# Minibinder mutations against bacterial phosphoglycerate kinase

Target, bacterial phosphoglycerate kinase (possibly a single domain): MPSGLSFGSFGTVINERKDILMGLDMYAFTTAEAVEADVDFTPKTATELAYWRKHPNLHGWMEQLYRAKGGEAECFNCVNVALTAEDIDRLEADIRADALPFTEGFFFGESDGSEVEDDLTFITNARAALADGKTVFYSSWW

Starting binder: QKKYKLEEIIRRYSNFEKEMDNAFKRFLNLLKESDDLSDDEKREEMKEFFELMEEQKEEFWEKVQ

The two are predicted to dock like this:
Amino acid sequence: MPSGLSFGSFGTVINERKDILMGLDMYAFTTAEAVEADVDFTPKTATELAYWRKHPNLHGWMEQLYRAKGGEAECFNCVNVALTAEDIDRLEADIRADALPFTEGFFFGESDGSEVEDDLTFITNARAALADGKTVFYSSWW
Amino acid sequence: QKKYKLEEIIRRYSNFEKEMDNAFKRFLNLLKESDDLSDDEKREEMKEFFELMEEQKEEFWEKVQ
Repeated sequence: MPSGLSFGSFGTVINERKDILMGLDMYAFTTAEAVEADVDFTPKTATELAYWRKHPNLHGWMEQLYRAKGGEAECFNCVNVALTAEDIDRLEADIRADALPFTEGFFFGESDGSEVEDDLTFITNARAALADGKTVFYSSWW
Repeated sequence: QKKYKLEEIIRRYSNFEKEMDNAFKRFLNLLKESDDLSDDEKREEMKEFFELMEEQKEEFWEKVQ
């Protein structure tokens, strides 16, 4: 669970519970394990590299990648897609060009440009992990 | 005037239902980990969560019309 969630607070809590319980959690991870597939693999160990919440246009970019790599999960949720150095290069270009695909979901919120610094920090850290021989992958929970 | 075709409403509803299922799973995990709540307090939390779910269903239908 994201930090800060508590059942001890009622009163004005209903809208805060909606914002916390509902919506798009997004992760990038690294693993040193050998990963034999581009999508839908499940490593036994992973280290969190990045976290976003309610950044739907990045999530949409990742879904396009997942589908292009042959991902067939009915819902792009709780499934993994690997990112190569070439994928990271394309993602950076799209971030800098404000060209992430407009994406929506009922609880996904909106991408409003405030995410760019976090996006580019991920790019830097992802390149370092790839250069270190690790696999970088994206996952979500919503 | 309609904003969405029927097949798009159906698609959006299917995704909405999956999001609500996940929200319920998150809620259940919180409830299980809340050793500081009495059984009565947990029942009250459940009632409030179901009310929240009903509110989101109403909002969904308002948005797709």

All structures and binding outcomes described here were predicted computationally, not measured.

## E to K at position 48

The binder's E48, on helix 2, formed a salt bridge with target R17. With lysine in its place, the variant ranked about level with the starting design, which remained the baseline. K48 put a positive charge near R17, and binder L52 gained contact with that arginine. The salt bridge was apparently dispensable.

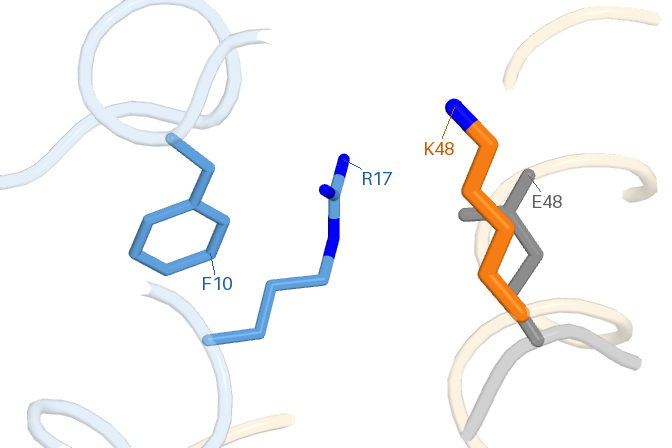
E to K at position 48 near target F10 and R17, with the old side chain gray, the new one orange and target residues blue. Only one of the repeated predictions is pictured each time, with dashes for its possible hydrogen bonds; the text counts only contacts that most of the models share.

## E to W at position 19

On helix 1, binder E19 hydrogen-bonded to the backbone of target F106 and F107 and lay against F107, F108 and W142. Predicted affinity was lower with tryptophan. The variant could not be placed reliably, perhaps because a bulky ring cannot reproduce a carboxylate's hydrogen bonds to that loop.

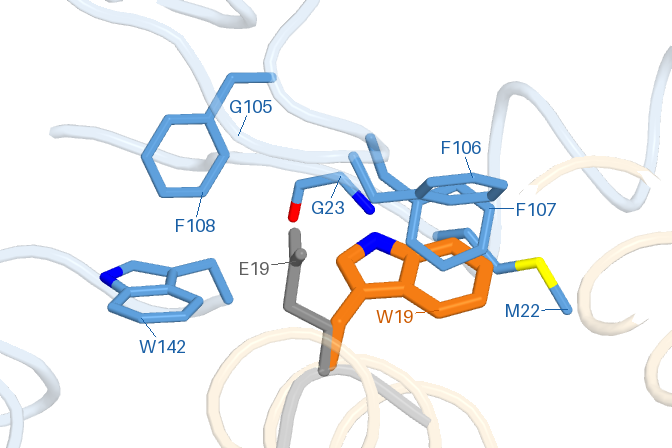
E to W at position 19, overlaid on the baseline pose, with target F106, F107, F108 and W142.

## N to W at position 15

The binder's N15, on helix 1, only grazed target W142. The tryptophan variant ranked lower. Its binding pose was uncertain, leaving no contacts to interpret, though the ring may have been too large for this spot.

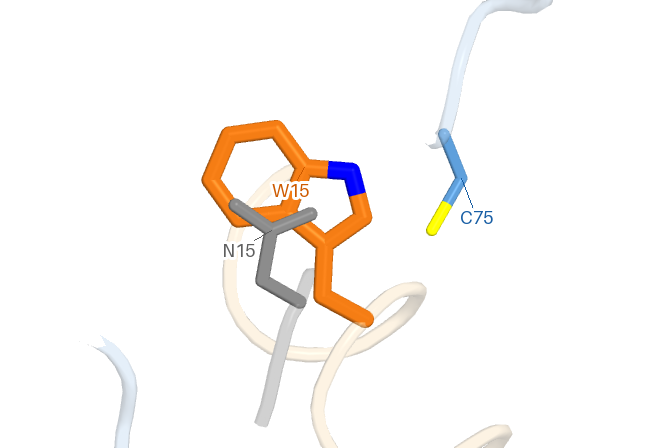
N to W at position 15, with target C75.

## N to D at position 22

Binder N22, on helix 1, rested against target W141 and W142, hydrogen-bonding to the former and to the backbone of the latter. The aspartate variant was predicted to bind far worse, and no dependable pose emerged. Aspartate is similar in size, so the likely cause was the added charge or the loss of the amide's hydrogen-bond donor.

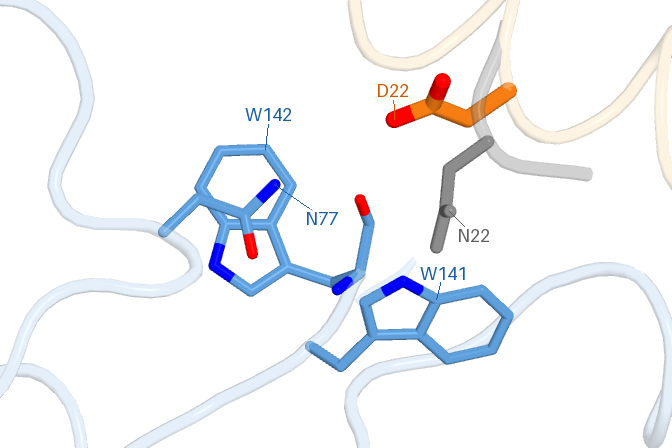
N to D at position 22, with target N77, W141 and W142.

## E to V at position 59

On helix 2, binder E59 leaned on target F106. Mutation to valine left predicted affinity essentially unchanged, and the baseline stood. V59 still touched F106, while binder R26 lost contact with target W141. Packing here did not seem to require a charge.

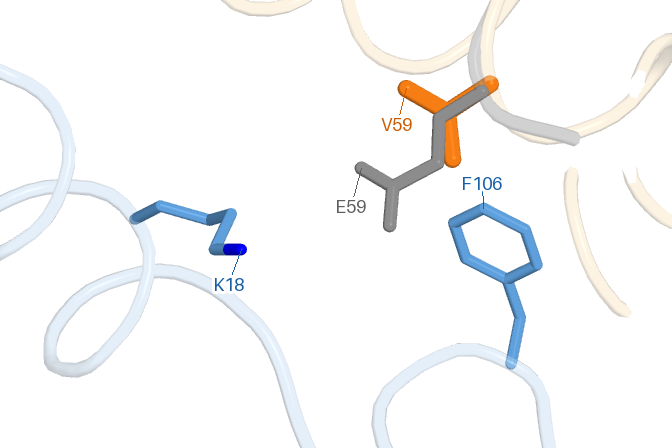
E to V at position 59, with target K18 and F106.

## R to K at position 26

The binder's R26, on helix 1, contacted target L21 and W141, formed a salt bridge with D25 and sat near the like-charged R53. Lysine ranked about the same and was not adopted. It kept the L21 and W141 contacts but lost both charge interactions, whose effects may have offset each other.

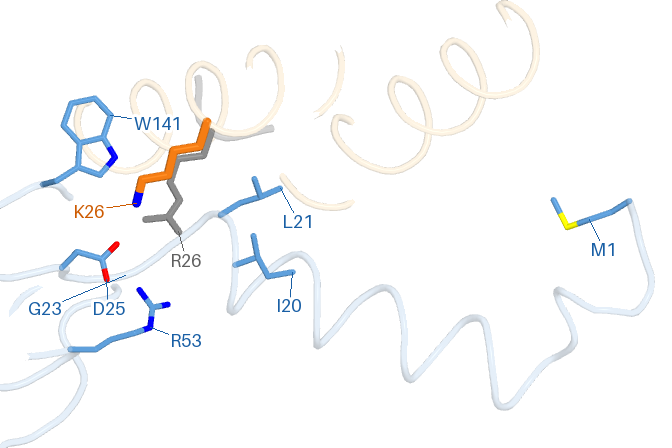
R to K at position 26, with target L21, D25, R53 and W141.

## N to Q at position 15

Binder N15, which just brushed target W142, was lengthened to glutamine. This variant ranked higher and became the baseline. Q15 packed against W142, and binder E19 gained packing with target G105 and F106. The extra methylene probably supplied reach without tryptophan's bulk.

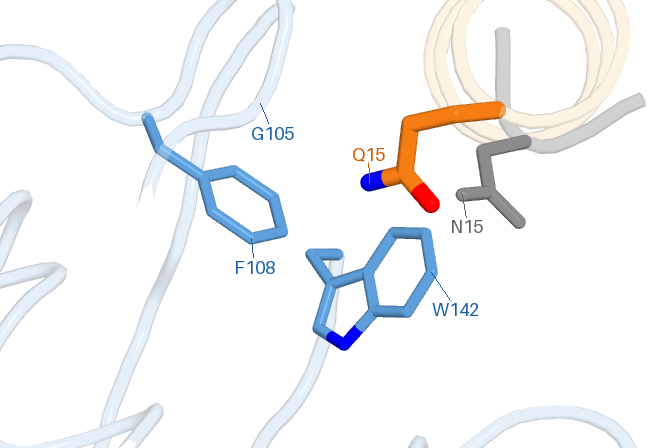
N to Q at position 15, with target G105, F108 and W142.

## Q to D at position 56

On helix 2, binder Q56 touched target K18, M22 and F107. Aspartate made no appreciable difference to the ranking and was not kept. D56 formed a salt bridge with target K18 and retained the other contacts, while binder K63 reached target F106. The cost of stripping water from the charges may have cancelled their attraction.

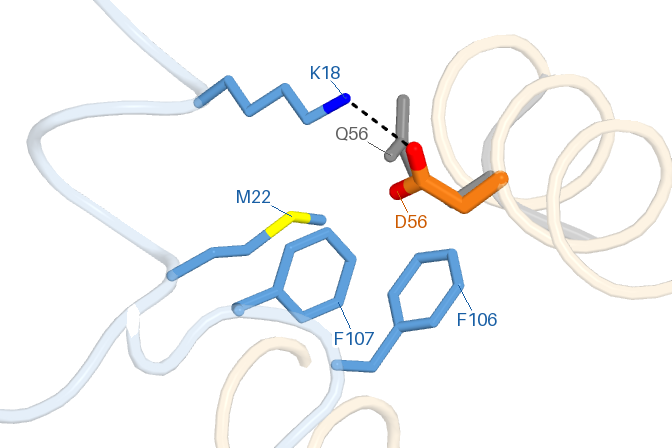
Q to D at position 56, with target K18, M22, F106 and F107.

## L to W at position 52

Binder L52, on helix 2, sat against target I14, K18 and M22. With tryptophan, the design was predicted to bind worse. W52 exchanged target I14 for F107, and binder L30 reached target R17. However, binder E45 and E48 lost their salt bridges to R17, and binder F16 lost contact with F107. The large ring seemingly disturbed the surrounding interface.

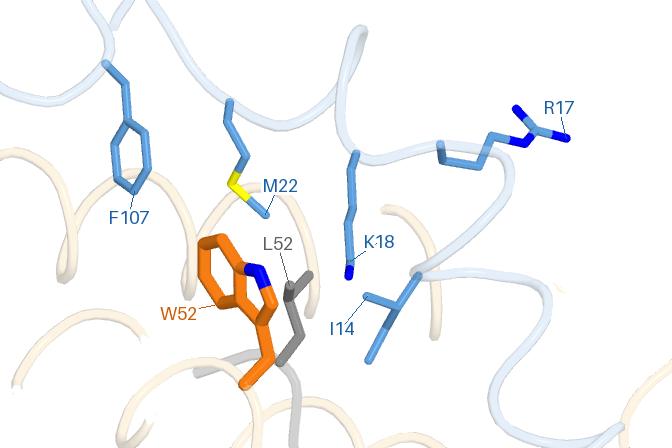
L to W at position 52, with target I14, R17, K18, M22 and F107.

## K to M at position 18

The binder's own K18, on helix 1, made only glancing contact with target E74, C75 and W142. Methionine lowered predicted affinity. M18 packed against target C75 and N77, and binder N22 against target W141, but binder E19 lost its packing with target G105 and F106. Lysine's charge may have suited the nearby E74, although no salt bridge was seen.

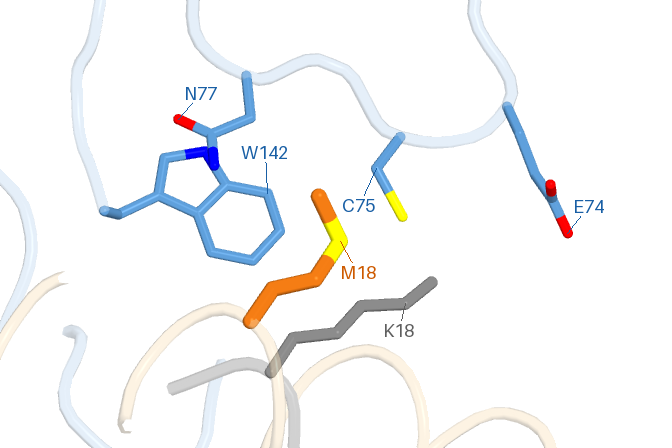
K to M at position 18, with target E74, C75, N77 and W142.

## R to L at position 26

In this baseline, binder R26 hydrogen-bonded to the backbone of target G23 and W141, alongside its interactions with L21, D25, R53 and W141. The leucine variant ranked far lower and had no trustworthy pose. This partly polar site probably needed a long, positively charged side chain.

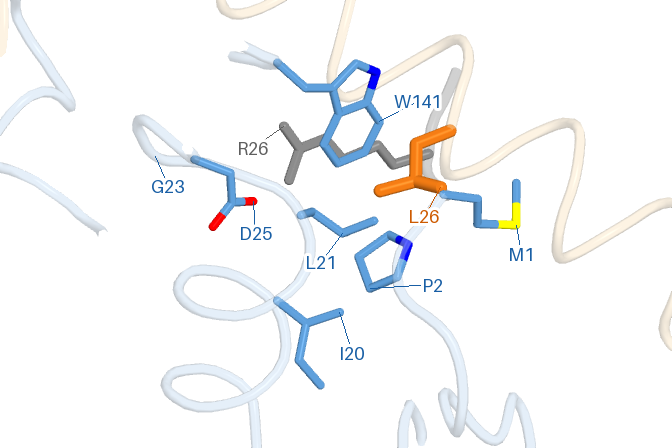
R to L at position 26, with target L21, G23, D25 and W141.

## R to K at position 26, with Q15 present

Lysine again replaced binder R26, which lay against target L21 and W141 and bonded to G23, D25 and W141. Predicted affinity was far higher, making this variant the baseline. K26 packed against target L21, W141 and W142, without the D25 bridge or the close approach to R53. Binder L31 gained contact with target F7 and binder Q56 hydrogen-bonded to target K18, while binder F16 lost target F107.

Lysine may have fitted the tryptophan pair better. The same mutation had been neutral alongside binder N15, so its benefit appeared to depend on Q15.

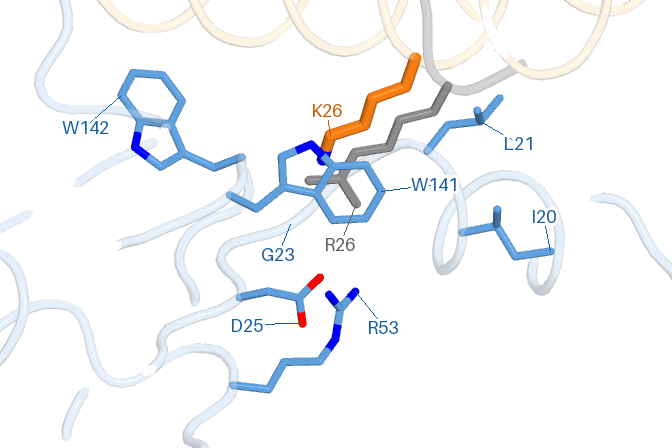
R to K at position 26, with target L21, D25, R53, W141 and W142.

## L to Y at position 52

Binder L52 now contacted target I14 and M22. Tyrosine ranked lower. Y52 touched target K18 and M22, and binder F49 picked up I14, but binder F27, L31 and L37 all lost target F7. As with tryptophan, an aromatic ring here seemed to disrupt packing elsewhere.

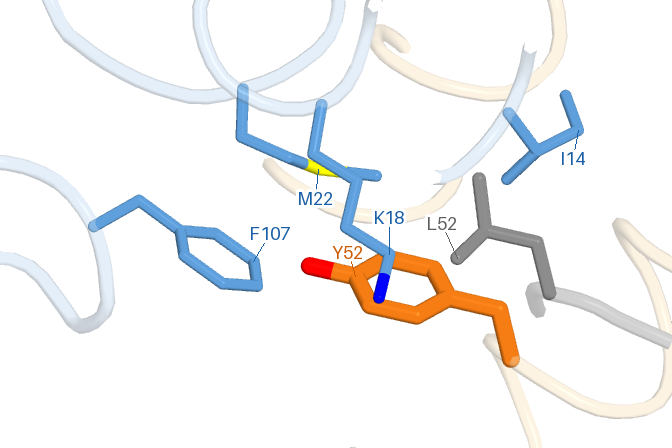
L to Y at position 52, with target I14, K18, M22 and F107.

## S to K at position 14

The binder's S14, on helix 1, had no consistent contact with the target. The lysine variant was predicted to bind about equally well, so the baseline stayed. K14 found no steady partner either, which probably explained the indifference, although binder Q56 lost its hydrogen bond to target K18.

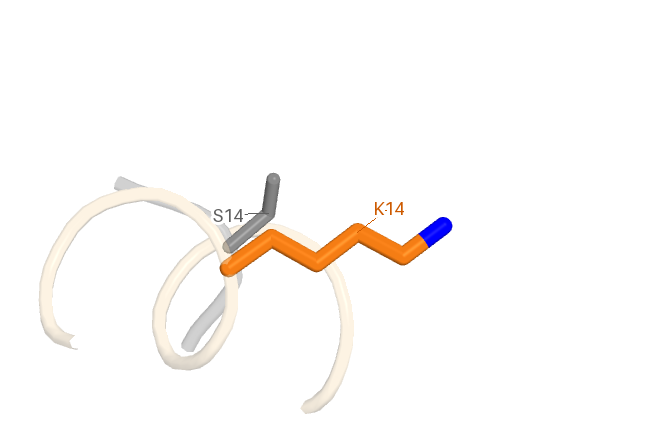
S to K at position 14, with no target residue near enough to draw.

## F to M at position 27

On helix 1, binder F27 lay against target F7 and L21. The ranking hardly moved with methionine, and phenylalanine was retained. M27 kept both contacts, though binder M20 lost target M22 and binder Q56 lost its hydrogen bond to target K18. A flexible hydrophobic side chain apparently served as well as the ring.

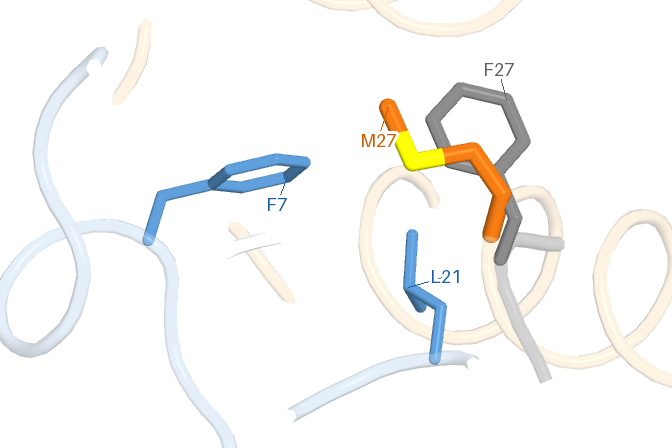
F to M at position 27, with target F7 and L21.

## K to A at position 18

Binder K18 rested on target C75 in this baseline. Shortening it to alanine gave far lower predicted affinity. A18 only skimmed target C75 and W142. Binder S34 and K63 gained contacts with target F7 and F106, respectively, while binder Q56 lost its hydrogen bond to target K18. Together with the methionine result, this suggested that both length and charge mattered.

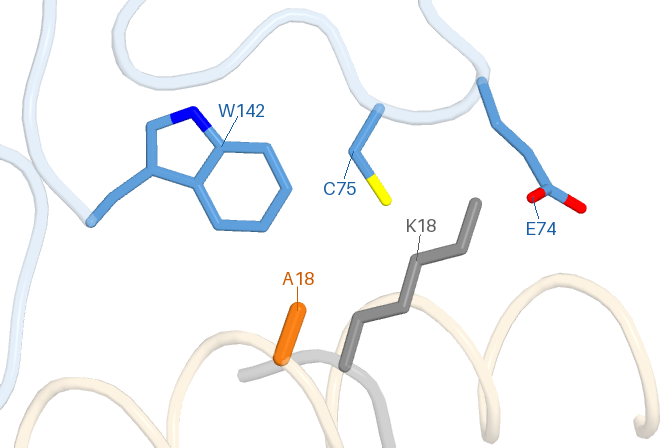
K to A at position 18, with target E74, C75 and W142.

## Final design and what the predictions favored

The best design carried N to Q at position 15 and R to K at position 26. It ranked far higher than the start, with a confidently predicted interface.

Final binder: QKKYKLEEIIRRYSQFEKEMDNAFKKFLNLLKESDDLSDDEKREEMKEFFELMEEQKEEFWEKVQ

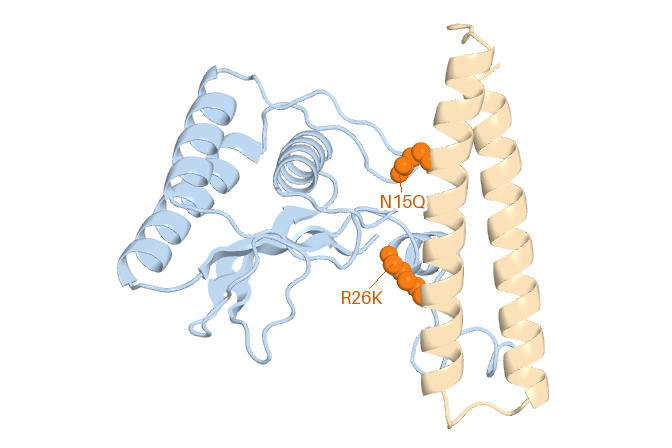
The final complex, with the target pale blue, the binder pale orange and the mutated side chains at positions 15 and 26 as orange spheres.

On binder helix 1, the predictions favored specific polar side chains: E19 for the backbone of target F106 and F107, a neutral amide at position 22 beside target W142, and a long, positive residue at position 18 near target E74 and C75. Glutamine at 15 paired with lysine at 26 best suited the target's W141 and W142.

Elsewhere they favored leucine at binder position 52 against target I14 and M22, and a hydrophobic residue at 27, which joined binder L30, L31 and L37 around target F7. Binder positions 14, 48, 56 and 59 each tolerated the one mutation tried.

The predictions disfavored tryptophan at 15 or 19, aromatic rings at 52, aspartate at 22, and nonpolar replacements at 18 or 26.